This site asks a binder to handle greasy and charged chemistry side by side. The target, a SprT-like domain-containing protein from Bacteroidota (possibly a single domain of it), presents tyrosines and aliphatic side chains among several glutamates, and covering the former risks burying the latter without partners.

Target sequence: MMIEFENIRSVKFQDLICDVMEFGRKKLFPRHKHVYINIIAMRNKGVYGDCMYEDDRDFTIRFDTTLSQKEIVTTLLHELVHVKQYLYKEEMDYDLPYEKRPHEIEALVKEKQLTEAYYGQT

Starting nanobody: QVQLQESGGGLVQAGGSLRLSCAASGYTVSDYINGWYRQAPGKEREFVAAILPGGSTRYADSVKGRFTISRDNAKNTVYLQMNSLKPEDTAVYYCAAKGKYSGDPDYWGQGTQVTVSS

In silico complex, binder last:
Amino acid sequence: MMIEFENIRSVKFQDLICDVMEFGRKKLFPRHKHVYINIIAMRNKGVYGDCMYEDDRDFTIRFDTTLSQKEIVTTLLHELVHVKQYLYKEEMDYDLPYEKRPHEIEALVKEKQLTEAYYGQT
Amino acid sequence: QVQLQESGGGLVQAGGSLRLSCAASGYTVSDYINGWYRQAPGKEREFVAAILPGGSTRYADSVKGRFTISRDNAKNTVYLQMNSLKPEDTAVYYCAAKGKYSGDPDYWGQGTQVTVSS
Repeated sequence: MMIEFENIRSVKFQDLICDVMEFGRKKLFPRHKHVYINIIAMRNKGVYGDCMYEDDRDFTIRFDTTLSQKEIVTTLLHELVHVKQYLYKEEMDYDLPYEKRPHEIEALVKEKQLTEAYYGQT
Repeated sequence: QVQLQESGGGLVQAGGSLRLSCAASGYTVSDYINGWYRQAPGKEREFVAAILPGGSTRYADSVKGRFTISRDNAKNTVYLQMNSLKPEDTAVYYCAAKGKYSGDPDYWGQGTQVTVSS
């Protein structure tokens, strides 16, 4: 997995993000190693984060800089579930309210499981 | 089904205090972003305060330092403590809930009137 950063200057924070993203990749799509992700820190007062498909195996993940570190970790793991869903070509139903979409329900369930597993490493 | 029920509104003198309550059912308040919005006559509904699943809080600049959002997870209830009230705080106050990744609130209460007299 290759990661680029925008609006993230702290090397220590970049290292945390790389660790979280590799943890999530190994759990969610261990056989897809050639994925490119651009991670953008921004003020997003409406949502915690989002994931956009760019092209081929290229994605953009954005997150809100005003969240706590644990909330950012949770957000990154949530958006990685959407990367998995896209890589496996899972069908989405955009006619439902966002929170009721099956893909969003999966991401909400898995972010909790993955966050607990990540912080349970000691 | 999700329901939000506000209470605690009323008439208060400027400089006074009120505590609003929002009893939620059909979802767990600690899993959602719970917030308060207000709408004065002839104006757009505006954000007041929010409490995030992790317990972090957010406030509109106009209420920062005077209003405090909190929650009681055992009662599945969200609160808005309003201190140092001003006539410009007069509005219908709405409790709302949204998912962490939803752009707009998914659920709204019916509203409670707060009137601050000078």

Structures and outcomes alike are computed rather than measured, with each effect judged by comparing modelled interfaces. Every trial alters the reference, meaning the best design so far. Numbering runs sequentially along each chain, not by an antibody scheme, and CDR1 to CDR3 are the binder's recognition loops.

## Trial 1: Y101H

Binder Tyr101, in CDR3, lies against target Tyr48, His78, Tyr98, Leu108 and Glu111, and hydrogen-bonds to that glutamate. What does Y101H do?

Prediction: The change is predicted to be very harmful, and the binder cannot be placed reliably. Histidine is probably too short to fill the site and reach target Glu111.

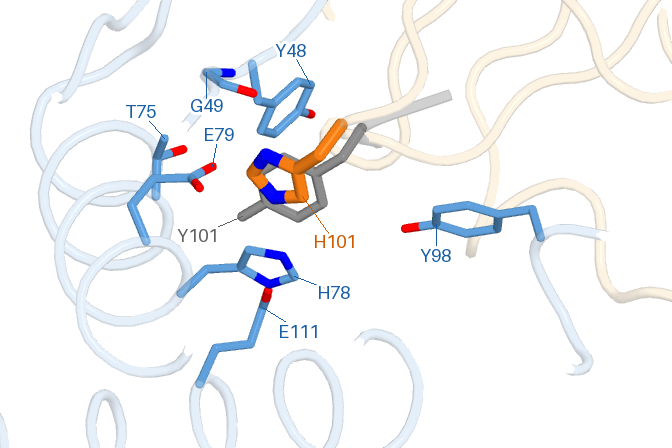
Y101H near target Tyr48, His78 and Glu111, with the old side chain gray, the new one orange and target residues blue. These views use one predicted model apiece and draw its polar contacts as dashes; the text counts only contacts that most of the models share.

## Trial 2: L52F, G54S, S102D

In CDR2, Leu52 rests on target Tyr48 and Gly54 grazes target Glu71, while CDR3's Ser102 brushes target Gly46, Val47 and Tyr98. How do L52F, G54S and S102D fare?

Prediction: Together they are predicted to be harmful. No dependable pose emerges, so contacts cannot identify the cause.

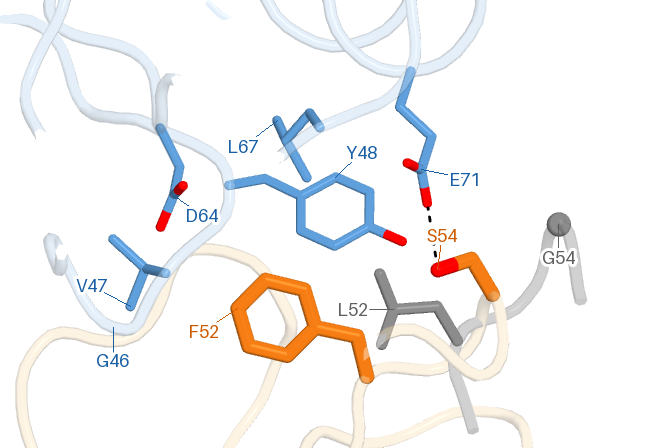
L52F and G54S near target Tyr48, Leu67 and Glu71.

## Trial 3: G103P

Binder Gly103, in CDR3, only skims target Val47. What follows from G103P?

Prediction: Proline is predicted to be helpful, and this design becomes the reference. Its ring settles against target Tyr98. The gain may come from that contact, from a stiffer loop, or from both.

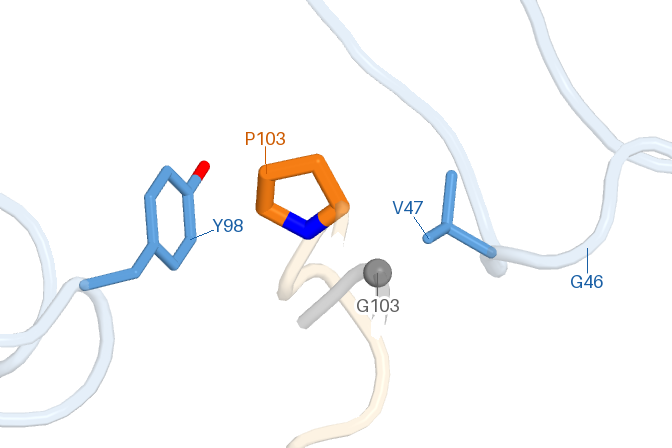
G103P near target Gly46, Val47 and Tyr98.

## Trial 4: G54A, Y101W, D106S

Binder Gly54 grazes target Tyr48 and Glu71, and binder Tyr101 now also reaches target Gly49 and Thr75. CDR3's Asp106 sits against target Glu99, a like charge. What happens with G54A, Y101W and D106S?

Prediction: The set is predicted to be very harmful, leaving the pose uncertain. Tryptophan's bulk and lack of a hydroxyl are plausible causes, though that change is not isolated.

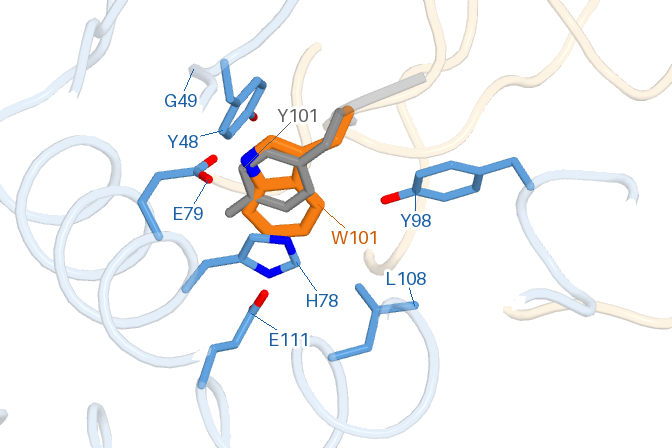
Y101W near target Tyr48, His78, Leu108 and Glu111.

## Trial 5: K98N, Y101E, Y107G

In CDR3, Lys98 hydrogen-bonds to the backbone of target Gly46, Tyr101 to target Glu111, and Tyr107 to target Glu99, which it also leans on. What comes of K98N, Y101E and Y107G?

Prediction: A strongly harmful effect is predicted, with no trustworthy placement. Removing two aromatic rings while bringing an acid toward the target's glutamates may explain it.

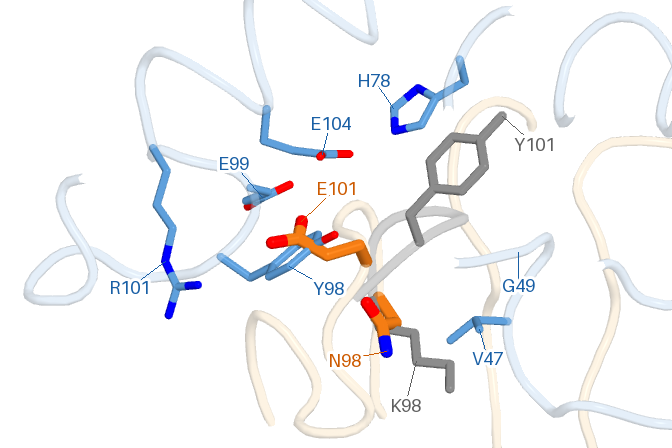
Y101E and K98N, overlaid on the earlier pose, near target Val47, His78 and Glu104.

## Trial 6: Y101V

Binder Tyr101 spans the site from target Tyr48 to His78 and Glu111. How does Y101V alone compare?

Prediction: Valine is predicted to be very harmful, and the binder's position is unresolved. Hydrophobicity alone seems insufficient without tyrosine's reach and hydroxyl.

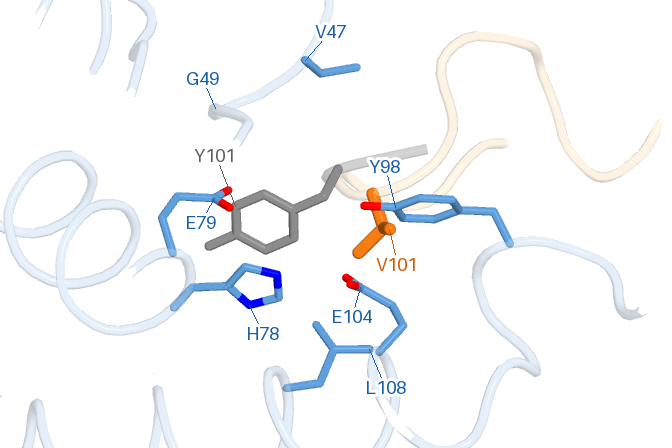
Y101V, overlaid on the earlier pose, near target His78, Tyr98 and Leu108.

## Trial 7: I33T

Binder Ile33, in CDR1, presses against target Tyr48. What is the effect of I33T?

Prediction: It is predicted to be harmful. Threonine merely brushes target Gly46, and binder Tyr101 loses contact with target Gly49. Binder Leu52 gains contact with target Gly46 and binder Gly54 a backbone hydrogen bond to target Tyr48, but these apparently cannot replace isoleucine's nonpolar cover of the ring.

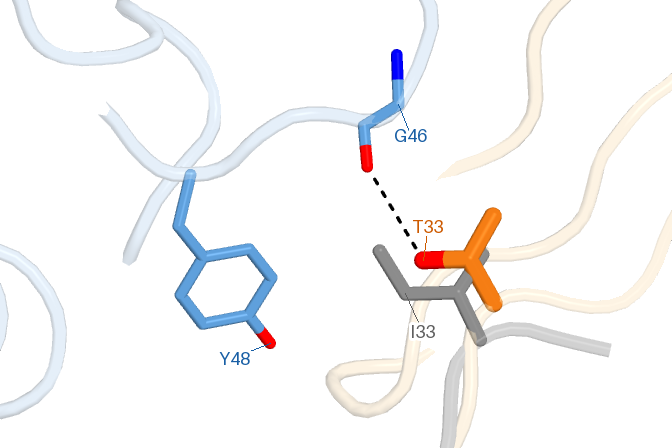
I33T near target Gly46 and Tyr48.

## Trial 8: K100I, P103A, D106M

CDR3's Lys100 lies along target Tyr48, pairs backbones with it, and forms a salt bridge with target Glu111. Binder Pro103 and Asp106 meet target Tyr98 and Glu99, respectively. What do K100I, P103A and D106M bring?

Prediction: They are predicted to be very harmful, and no clear pose results. Losing the salt bridge is one likely contributor, but the three effects cannot be separated.

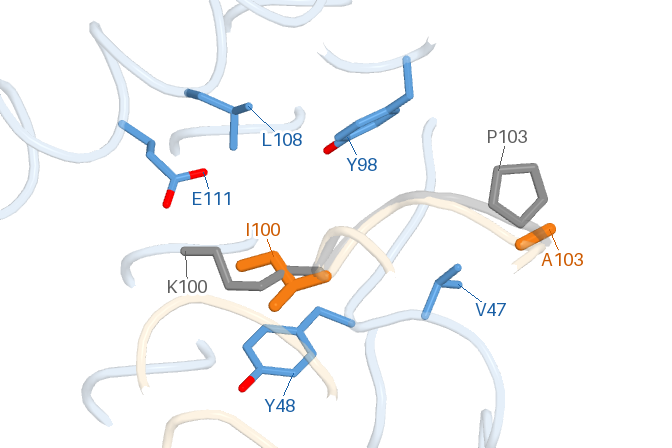
K100I and P103A near target Tyr48, Tyr98 and Glu111.

## Trial 9: K98A

Binder Lys98 donates a hydrogen bond to the backbone of target Gly46. What does K98A do?

Prediction: Shortening the side chain is predicted to be harmful. Alanine keeps no steady target contact, suggesting that this position needs length to reach the target loop.

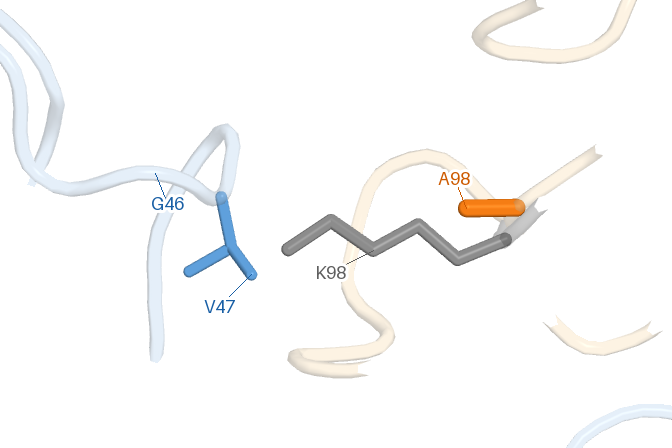
K98A near target Gly46 and Val47.

## Trial 10: P103N

Binder Pro103 rests against target Tyr98. How does P103N fare?

Prediction: This change is predicted to be harmful. Asparagine only skims target Val47, as glycine does, and probably gives up both proline's packing and its restraint on the loop.

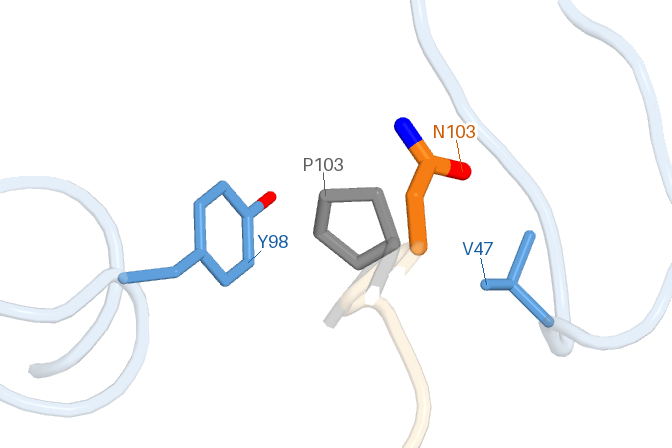
P103N near target Val47 and Tyr98.

## Trial 11: P53M, K98R, P103G

CDR2's Pro53 touches target Tyr48, binder Lys98 bonds to target Gly46, and binder Pro103 meets target Tyr98. What follows from P53M, K98R and P103G?

Prediction: The combination is predicted to be harmful. Binder Met53 makes a backbone hydrogen bond to target Tyr48, Arg98 keeps lysine's bond, and Gly103 grazes target Val47. Target Glu99 loses its hydrogen bond from binder Tyr32 and its packing with binder Tyr107. Undoing trial 3 plausibly accounts for part of the cost.

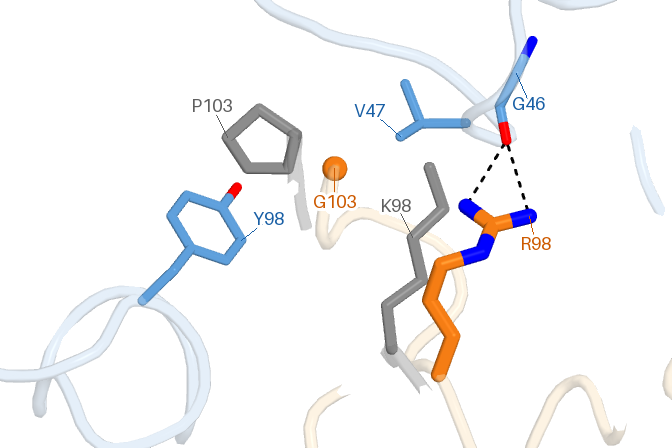
K98R and P103G near target Gly46, Val47 and Tyr98.

## Trial 12: R58I

Binder Arg58, in CDR2, hydrogen-bonds to target Asn44 and Thr66. What happens with R58I?

Prediction: Isoleucine is predicted to be harmful here. It makes only glancing contact with target Asn44, and the lost hydrogen bonds are the likely reason.

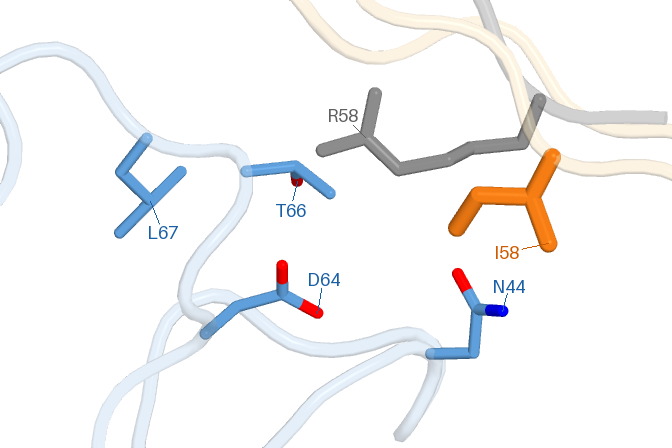
R58I near target Asn44, Asp64 and Thr66.

## Trial 13: Y32K, I33V, K100L

CDR1's Tyr32 touches and hydrogen-bonds to target Glu99. Binder Ile33 and Lys100 both contact target Tyr48, and the lysine pairs with target Glu111. How do Y32K, I33V and K100L compare?

Prediction: The trio is predicted to be very harmful, with no reliable docking. Thinner cover of target Tyr48 and a missing salt bridge could both contribute.

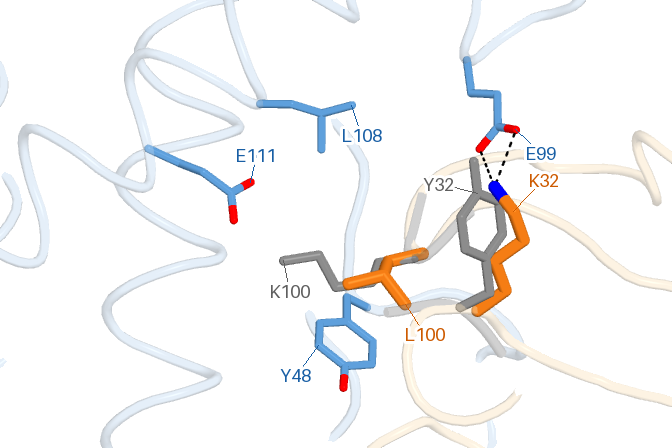
K100L and Y32K near target Tyr48, Glu99 and Glu111.

## Trial 14: K98R, P103L, D106P

Binder Lys98 bonds to target Gly46, binder Pro103 lies on target Tyr98, and binder Asp106 sits beside the like charge of target Glu99. What comes of K98R, P103L and D106P?

Prediction: Together they are predicted to be very helpful, and all three enter the reference. Binder Arg98 lies against target Val47, Leu103 lightly touches target Val47 and Asp50, and Pro106 has no lasting target contact. Binder Asp104 gains a salt bridge with target Arg101. Less charge repulsion and a reshaped CDR3 may explain the gain, but no single change can be credited.

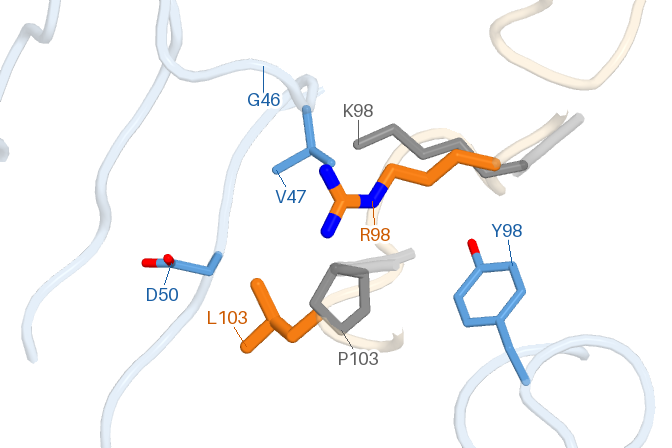
K98R and P103L near target Val47, Asp50 and Tyr98.

## Trial 15: Y101L, S102Y, L103V

Binder Tyr101 keeps its bond to target Glu111 and now has a backbone hydrogen bond to target Tyr98, which binder Ser102 also contacts. Binder Leu103 brushes target Val47 and Asp50. What do Y101L, S102Y and L103V do?

Prediction: They are predicted to be strongly harmful, leaving the pose in doubt. Loss of binder Tyr101 is the likeliest cause, given trials 1 and 6.

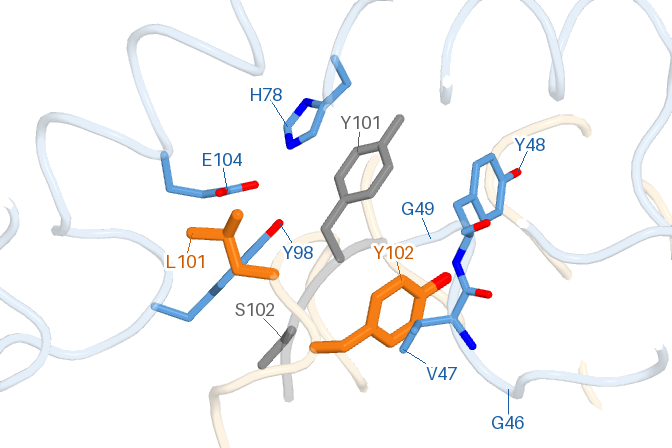
Y101L and S102Y, overlaid on the earlier pose, near target Tyr48, His78 and Tyr98.

## Trial 16: L103Y

Binder Leu103 has only faint contact with target Val47 and Asp50. What is the effect of L103Y?

Prediction: The change is predicted to be harmful. Tyrosine lies against both residues and hydrogen-bonds to target Lys45 and Asp50. Binder Tyr101 and Asp104 gain contacts with target Tyr98, while binder Arg98 loses its packing against target Val47. These mostly added contacts do not readily explain the result.

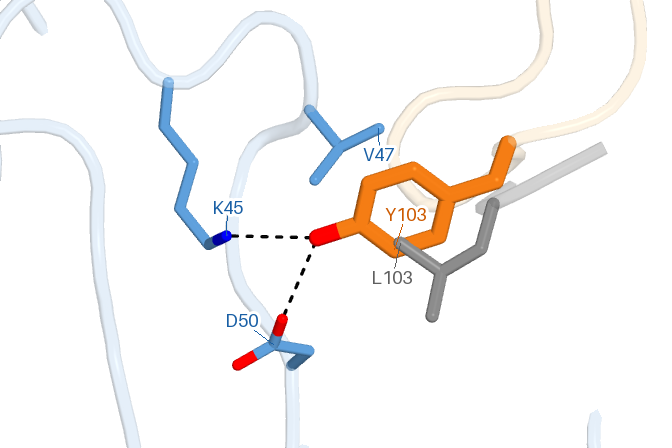
L103Y near target Lys45, Val47 and Asp50.

## Trial 17: K100Y

Binder Lys100 still runs along target Tyr48 and pairs with target Glu111. How does K100Y alone fare?

Prediction: Tyrosine is predicted to be very harmful, and no convincing pose remains. The position seems to need a slender, positively charged side chain, consistent with trials 8 and 13.

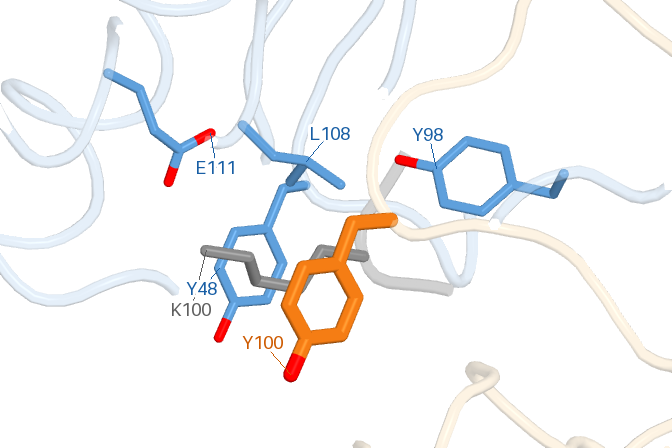
K100Y near target Tyr48, Leu108 and Glu111.

## Trial 18: P53L, L103G, P106D

Binder Pro53 rests on target Tyr48, binder Leu103 grazes target Val47 and Asp50, and binder Pro106 has no steady partner. What happens with P53L, L103G and P106D?

Prediction: A very harmful effect is predicted. Binder Leu53 makes a backbone hydrogen bond to target Tyr48, Gly103 skims target Val47, and Asp106 again approaches target Glu99. Binder Arg98 shifts from target Val47 to Gly46, while binder Arg58 and Tyr101 lose their bonds to target Thr66 and Tyr98, respectively. Renewed repulsion and a looser CDR3 may share the blame.

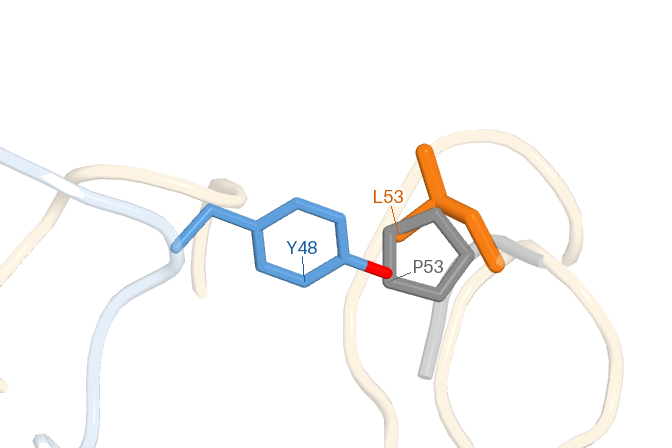
P53L near target Tyr48.

## Trial 19: D104Y

Binder Asp104, in CDR3, forms a salt bridge with target Arg101. What follows from D104Y?

Prediction: It is predicted to be very harmful, with the binder's placement uncertain. A bulky neutral ring presumably cannot stand in for the charge pair.

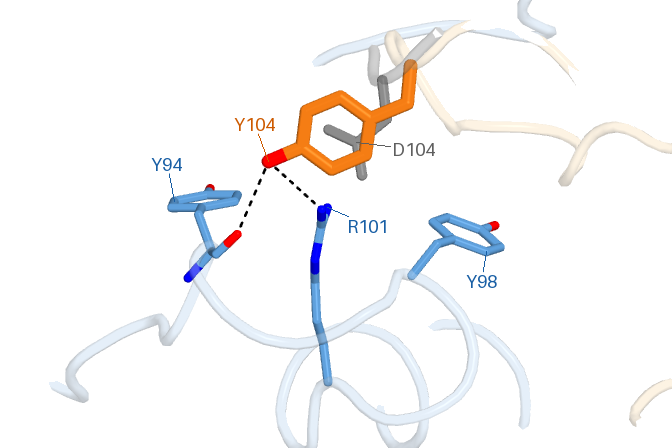
D104Y near target Tyr94, Tyr98 and Arg101.

## What the target wants

The best design comes from trial 14 and differs from the start by K98R, G103L and D106P. Its predicted interface is far better than the starting one, though modelled with only moderate confidence.

Final sequence: QVQLQESGGGLVQAGGSLRLSCAASGYTVSDYINGWYRQAPGKEREFVAAILPGGSTRYADSVKGRFTISRDNAKNTVYLQMNSLKPEDTAVYYCAARGKYSLDPPYWGQGTQVTVSS

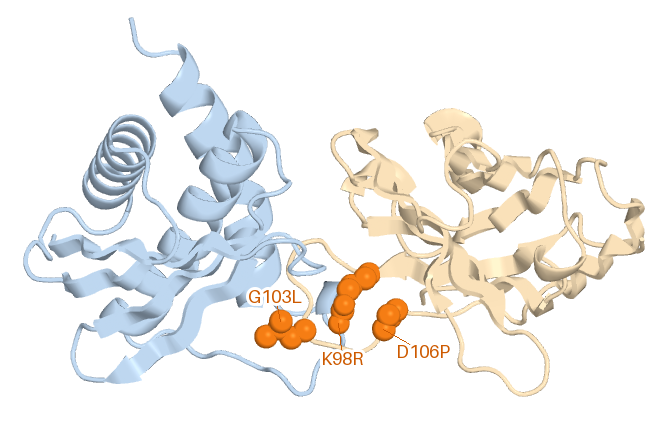
The whole final complex, with the target pale blue, the binder pale orange and side chains that differ from the start as orange spheres.

The predictions favor an interface carried by three CDR3 residues: a lysine at 100 to pair with target Glu111, a tyrosine at 101 to bond to that glutamate while lying among target Tyr48, His78 and Leu108, and an aspartate at 104 facing target Arg101. Every tested replacement of these comes with a large predicted loss.

Around that core, they favor nonpolar cover of target Tyr48, most clearly by binder Ile33, a hydrogen-bonding arginine at binder position 58, and a long basic side chain at binder position 98. Binder Leu103 and Pro106 are supported only as a set with Arg98. The predictions argue against shrinking or swapping the core side chains, probably against an acid beside target Glu99, and against assuming that more contacts make a better design.